# Fitting a minibinder to N-formylglutamate amidohydrolase

A loop isoleucine stands out among the many charged and polar residues of this site on N-formylglutamate amidohydrolase from Ignavibacteriota. The structures and binding effects described here are a prediction model's presumably sensible guesses, and none is measured.

Target sequence, possibly one domain of the enzyme: MIKLIFTCEHGGNQIPEEFKELFTPYKTLLNSHRGYDVGILDVFKKFTNEFDSEKLFSETSRLLIELNRSPHHKKLFSEITKPLNEETKQYIIDNYYKSYRTDVESKIEKFIKKRNRVIHISFHSFTPELNGKVRNADIGLLYDPQSEQEKEFCKIWKQEIMKLNKELKVRLNYPYLGIADGLTSYLRKKFGYKFYGGIEIEINQKLLKNKSALNQTTQLLIDSFMHVEI

Starting binder, 79 residues: SEEEEKERIALELQDEYAEDPLKLAKLLIKNGLTDGTKRYYLVWQDQKKENGVSDEEVDDLFADFAKANGETVESFYNL

A model of the two together, with the target as the first chain:
Amino acid sequence: MIKLIFTCEHGGNQIPEEFKELFTPYKTLLNSHRGYDVGILDVFKKFTNEFDSEKLFSETSRLLIELNRSPHHKKLFSEITKPLNEETKQYIIDNYYKSYRTDVESKIEKFIKKRNRVIHISFHSFTPELNGKVRNADIGLLYDPQSEQEKEFCKIWKQEIMKLNKELKVRLNYPYLGIADGLTSYLRKKFGYKFYGGIEIEINQKLLKNKSALNQTTQLLIDSFMHVEI
Amino acid sequence: SEEEEKERIALELQDEYAEDPLKLAKLLIKNGLTDGTKRYYLVWQDQKKENGVSDEEVDDLFADFAKANGETVESFYNL
């Protein structure tokens, strides 16, 4: 009756071969938090391996095109790809943006057509400091407060995380809002609240600095999630 | 189209005012973008309650905000 789908939009900093020359001067930027969500793909793969779910991730850099923004967003293309001509931009949309979002959407639609409820978790990481502002949280759980199921899910998962480590600072709708423009907001609009609930988990990159820290954080997320009543 | 332009304006406001949900809601309303503005009030309410503000104090704060912007709580929800 309940089906899980896990996604990771910013899993890597890969650039398709046809655009690699454009990105040659930007290797440092591609390796930074501007290029991808540092550490998150390893967390995603280890976490999702423990649960029966649908899963989809992208390793294409967000500097090519931003999978977690709507098509009309002014920052859909980065400063590197925004100057490209409209034909090339449309090609990127059709082959990298639409293919990913349509795949996620189709998997969810198949479950809903069979009258299953879907819980979607999108995995992200965030830099500890951005534009001079320290982000004062270890983990963020982002949801839409109009969805009682999303709200209850996030509150319970926060409680289970804190049971396992009381020193972790878990915040709701921080450092970003779950209702901001993005993939989960798009899917809520498309499918409504009855059959679809989507949240984002945001992990502070300070918890992912090395293999030991990443593994400890991932195991804590696995263990806490096992206790969330679905 | 006019619908696409409204969406673009809404996204720009979201980018600029993401950390101030009530101000964002006010600006969306001023631009005729009232669809879904209640969600920003709900986010603000949840944030206050997460920080230990009582339900009664949250209601008083929202009433003060509405009044400062020429609205009542009820009229704000109807925008």

The binder's helix 1 lies against target H73, K74 and D181. Helix 3 covers target P145, L177 and I179 and reaches K151 and K158. Each trial alters the parent, the best design so far.

## Trial 1

With E to W at position 7 and R to K at position 8, predicted recognition of the target is poorer. The original helix 1 residues only graze the target around H72. The variant cannot be placed reliably, so contacts offer no explanation.

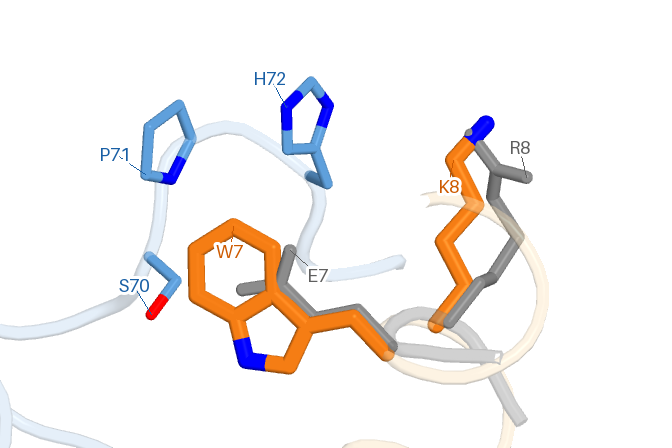
Positions 7 (E to W) and 8 (R to K), with old side chains gray, new ones orange, and target S70, P71 and H72 blue. Each close-up shows one of several predicted models, with close polar atoms joined by dashes; the text counts only contacts that most of the models share.

## Trial 2

The variant with E to D at positions 12 and 50 is expected to bind more tightly than the parent. Binder D12 stays against target K74 and adds a salt bridge to it. Binder D50 keeps the bridge to target K158 but loses a hydrogen bond to the L172 backbone. The added charge pair may explain the gain, though neither replacement is tested alone. Both carry forward.

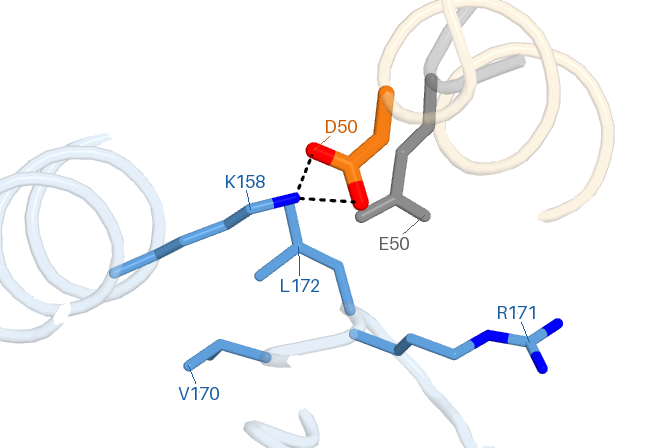
E to D at position 50, near target K158, R171 and L172.

## Trial 3

With Q to F at position 14, D to R at position 35 and N to D at position 51, the design is predicted to bind far more strongly. Position 14 trades a hydrogen bond to the target D181 backbone for packing against L177, I179 and A180, a nonpolar patch that suits a phenyl ring. Binder R35 and D51 make no lasting contact.

The binder shifts, pairing its L11 backbone with that of target D181 and its E7 with target K189, while its D12 bridge breaks. F14 is the plausible contributor, but it is not isolated. All three replacements carry forward.

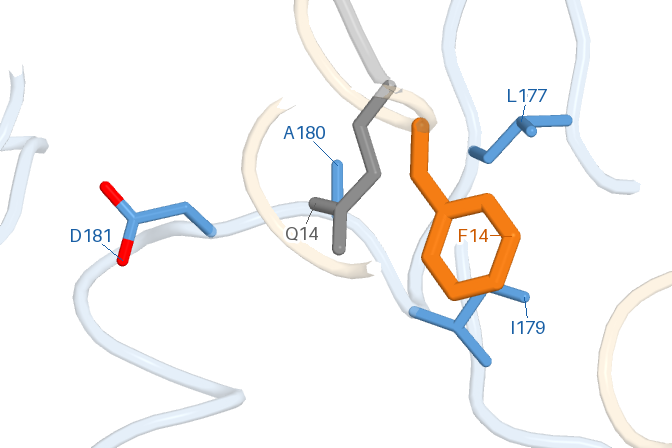
Q to F at position 14, near target L177, I179, A180 and D181.

## Trial 4

With R to S at position 8, L to Q at position 11 and F to D at position 14, modelled recognition is poorer. Binder S8 leaves target H72, and Q11 gives up the D181 backbone bond, resting on target H73 instead. Binder D14 loses the nonpolar patch, where a carboxylate would presumably be costly to bury. The parent stays.

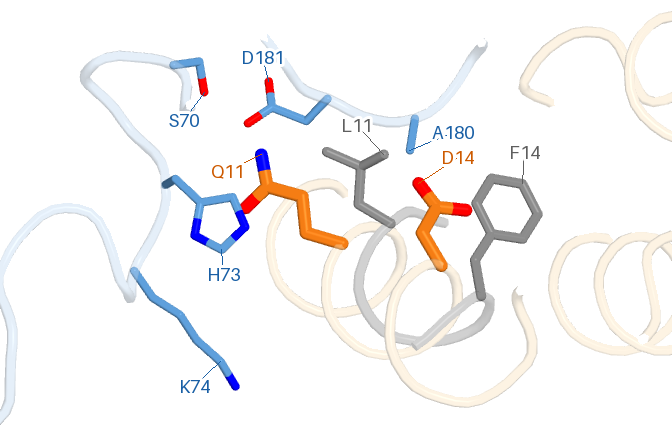
Positions 11 (L to Q) and 14 (F to D) near target H73, A180 and D181, with the old binder overlaid on the new pose.

## Trial 5

Changing L to F at position 11 and D to A at position 46 is expected to leave binding far weaker than the parent's. Binder F11 packs against target A180 and D181 but lacks the backbone bond. Alanine cannot supply binder D46's hydrogen bond to target Y143 or its salt bridge to K151. Either loss could matter.

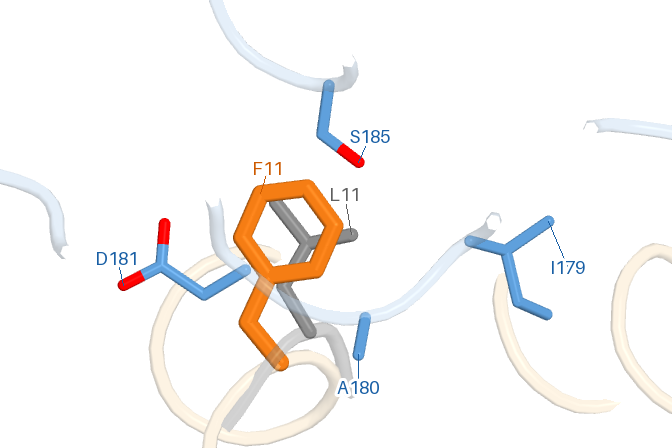
L to F at position 11, near target I179, A180, D181 and S185.

## Trial 6

The variant with R to K at position 8 and Y to T at position 40 is predicted to bind much less strongly. Binder K8 lets go of target H72, and the small threonine loses the tyrosine's packing on target L177. Binder L11's backbone bond also disappears, suggesting that both helices sit less well.

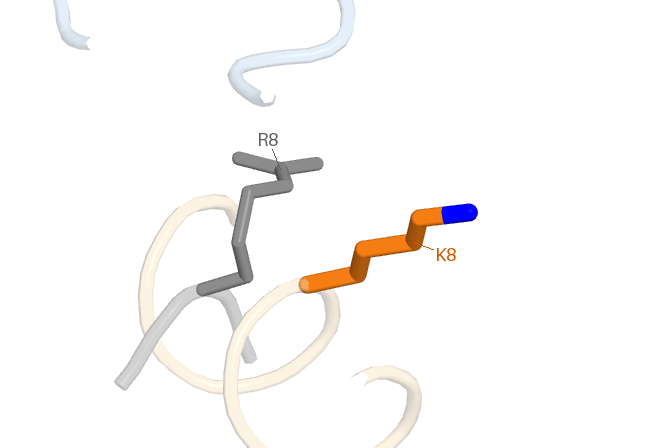
R to K at position 8, with the old binder overlaid on the new pose.

## Trial 7

With E to I at position 7, F to Y at position 14 and E to D at position 19, computed recognition is far poorer. In the parent, E7 and E19 pair with target K189 and R135, and F14 covers the nonpolar patch. Removing a charge, shortening an acid or burying a hydroxyl might each hurt, but there is no dependable pose to distinguish them.

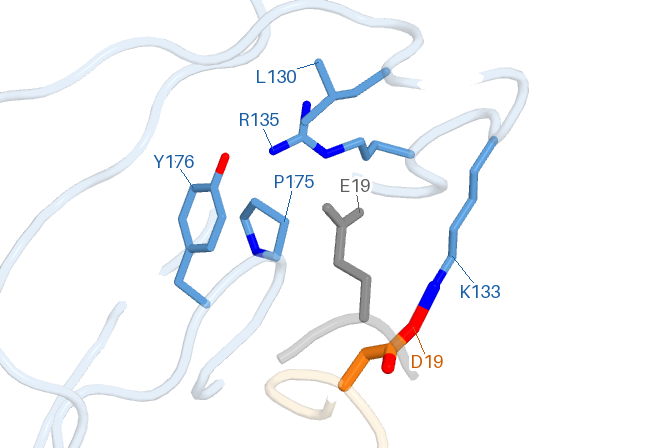
E to D at position 19, near target K133, R135 and P175.

## Trial 8

The variant with R to E at position 8 and D to E at position 12 is expected to bind about as well as the parent. Binder E8 still rests on target H72 despite the reversed charge. Position 12 moves from beside the like-charged target D181 to H73, with no net benefit from the pair. Neither replacement is kept.

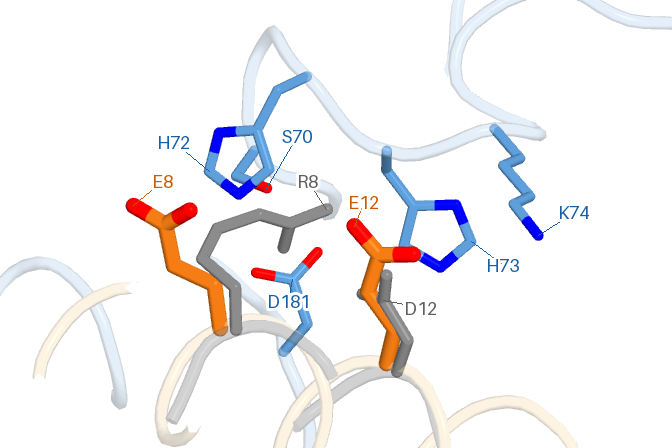
Positions 8 (R to E) and 12 (D to E), near target H72, H73 and D181.

## Trial 9

With D to I at position 12 and D to E at position 50, the design is predicted to bind more strongly. Binder I12 packs against target H73 and removes an acid from beside D181. The longer E50 moves its salt bridge from target K158 to K155, while binder D51 now pairs with target K158 and R171.

Glutamate at 50 reverses part of trial 2, so its value may depend on having D51 alongside to share this basic patch. Both replacements carry forward.

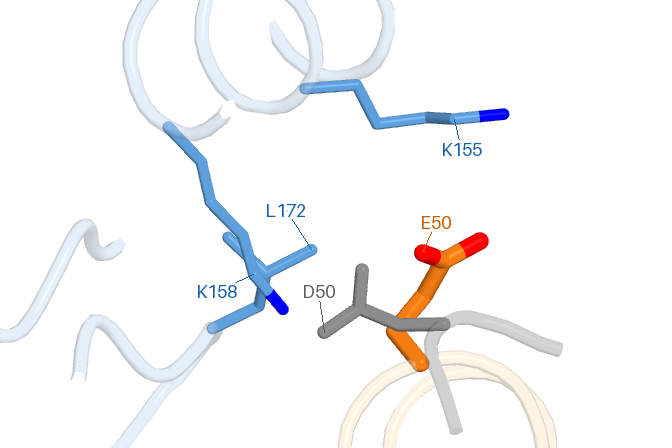
D to E at position 50, near target K155, K158 and L172.

## Trial 10

With E to K at position 16 and D to R at position 51, expected recognition is far poorer. The parent's E16 brushes target H73, K74 and K75, and its D51 bridges K158 and R171. Both replacements bring positive charge toward basic surfaces, so repulsion is plausible, though the variant's placement is uncertain.

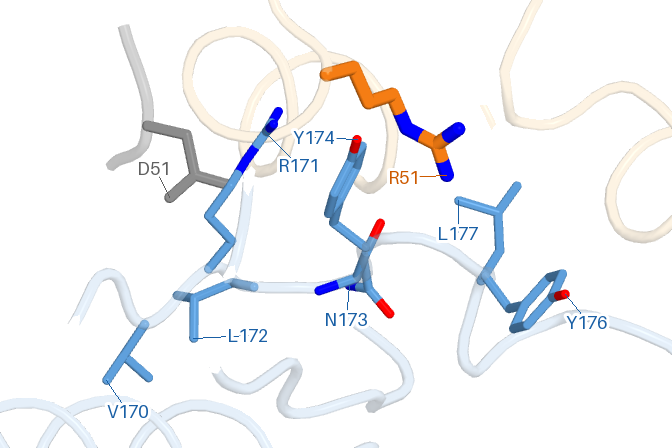
D to R at position 51 near target R171, L172 and N173, with the variant overlaid on the parent's pose.

## Trial 11

Changing R to K at position 8, L to I at position 11 and V to I at position 43 is expected to weaken binding greatly. Binder K8 and I11 keep contact with target H72 and D181, and I43 adds target L177. Position 11 loses target A180, and the salt bridges of binder E50 and D51 rearrange, but these changes hardly explain so large a drop.

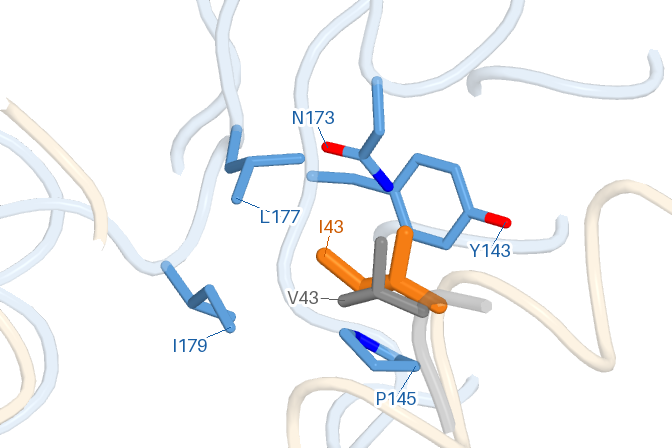
V to I at position 43, near target P145, N173, L177 and I179.

## Trial 12

The variant with E to D at position 19, V to M at position 43 and D to L at position 51 is predicted to bind less strongly. Binder D19 switches from target R135 to K133. Binder M43 reaches target L177 as F14 loses it, perhaps through crowding. Binder L51 still touches target R171 but cannot form the aspartate's salt bridges.

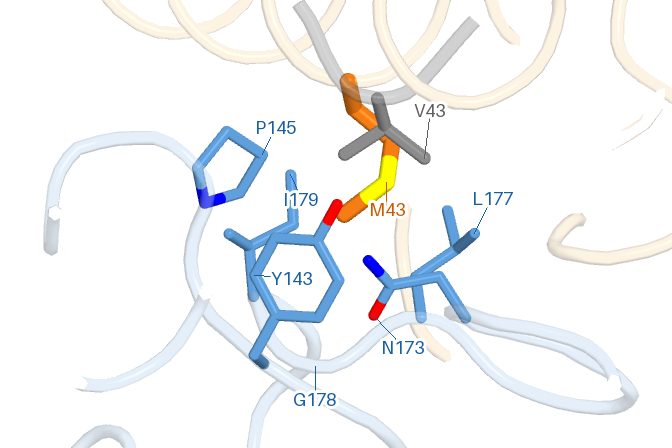
V to M at position 43, near target P145, N173, L177 and I179.

## Trial 13

With R to L at position 8, L to V at position 11 and E to R at position 16, predicted recognition is much poorer. Binder L8 lies against target H72 and H73, but the shorter V11 loses target A180 and the D181 backbone bond. Binder R16 finds no stable partner. The lost bond and added positive charge near target lysines are both possible causes.

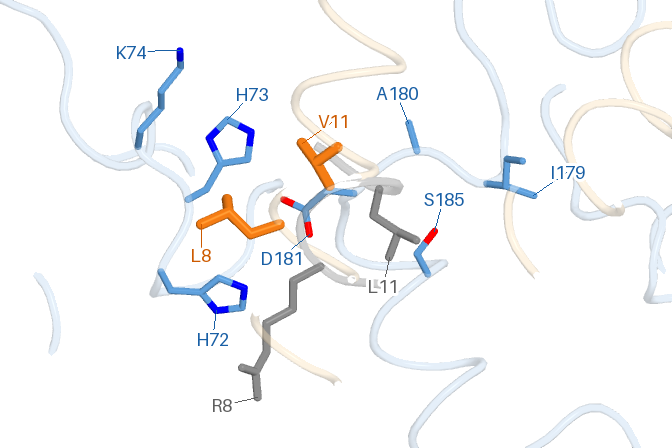
Positions 8 (R to L) and 11 (L to V), near target H72, H73, A180 and D181.

## Trial 14

The variant with E to S at position 16 and D to E at position 20 is expected to bind far less tightly than the parent. Neither position grips the target before or after. Yet binder R8, I12 and A18 lose their packing on target H72, H73 and L177, respectively. The effect seems indirect, and its cause is unclear.

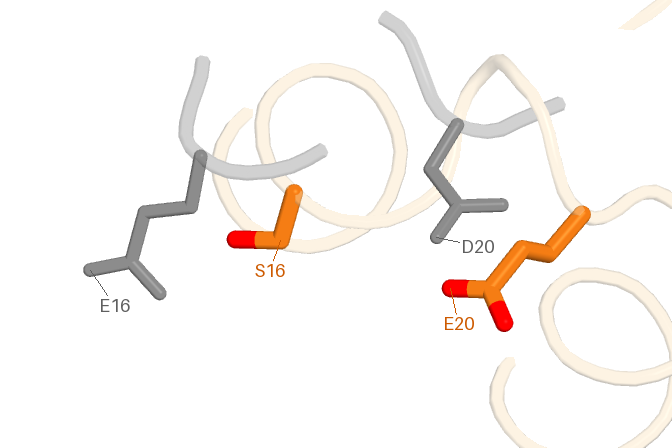
Positions 16 (E to S) and 20 (D to E), with the old binder overlaid on the new pose.

## Trial 15

With F to T at position 14, L to Y at position 24 and L to F at position 42, predicted binding is far weaker. Binder T14 leaves the nonpolar patch, position 42 moves from target P145 to Q146, and position 24 still only grazes target L177. The binder shifts and its L11 loses target D181, consistent with F14 helping to seat helix 1.

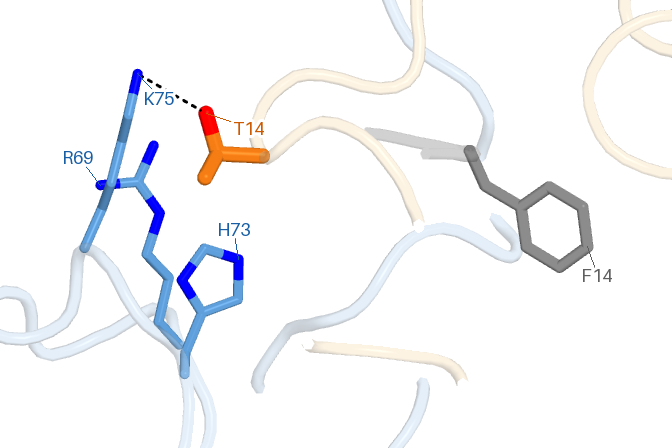
F to T at position 14 near target R69, H73 and K75, with the old binder overlaid on the new pose.

## The final design

The best design comes from trial 9. It differs from the start by I12, F14, R35 and D51, has a confidently modelled interface, and is predicted to bind far better.

Final sequence: SEEEEKERIALILFDEYAEDPLKLAKLLIKNGLTRGTKRYYLVWQDQKKEDGVSDEEVDDLFADFAKANGETVESFYNL

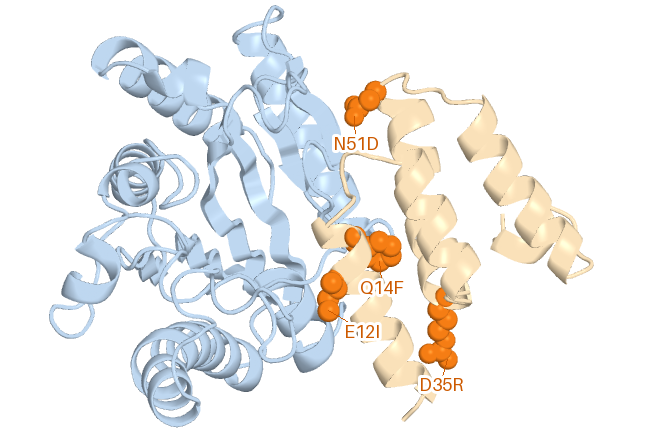
The final complex, with the target pale blue, the binder pale orange and side chains that differ from the start as orange spheres.

## What the target wants

Because replacements always come in groups, individual preferences are inferences. Along the binder's helix 1 and the following loop, the predictions favor phenylalanine at 14 on target L177, I179 and A180, and leucine at 11 with its backbone bonded to target D181. They also favor a side chain at 12 that packs on target H73, and acids at 15 and 19 facing target R69 and R135.

On helix 3, they favor nonpolar packing by Y40, L42 and a compact V43 across target P145, L177 and I179. Acids at 46, 50 and 51 then meet target K151, K155, K158 and R171.

The predictions disfavor designs that put polar residues at binder position 14, replace L11 or E16, enlarge V43, or remove the acids at 46 and 51.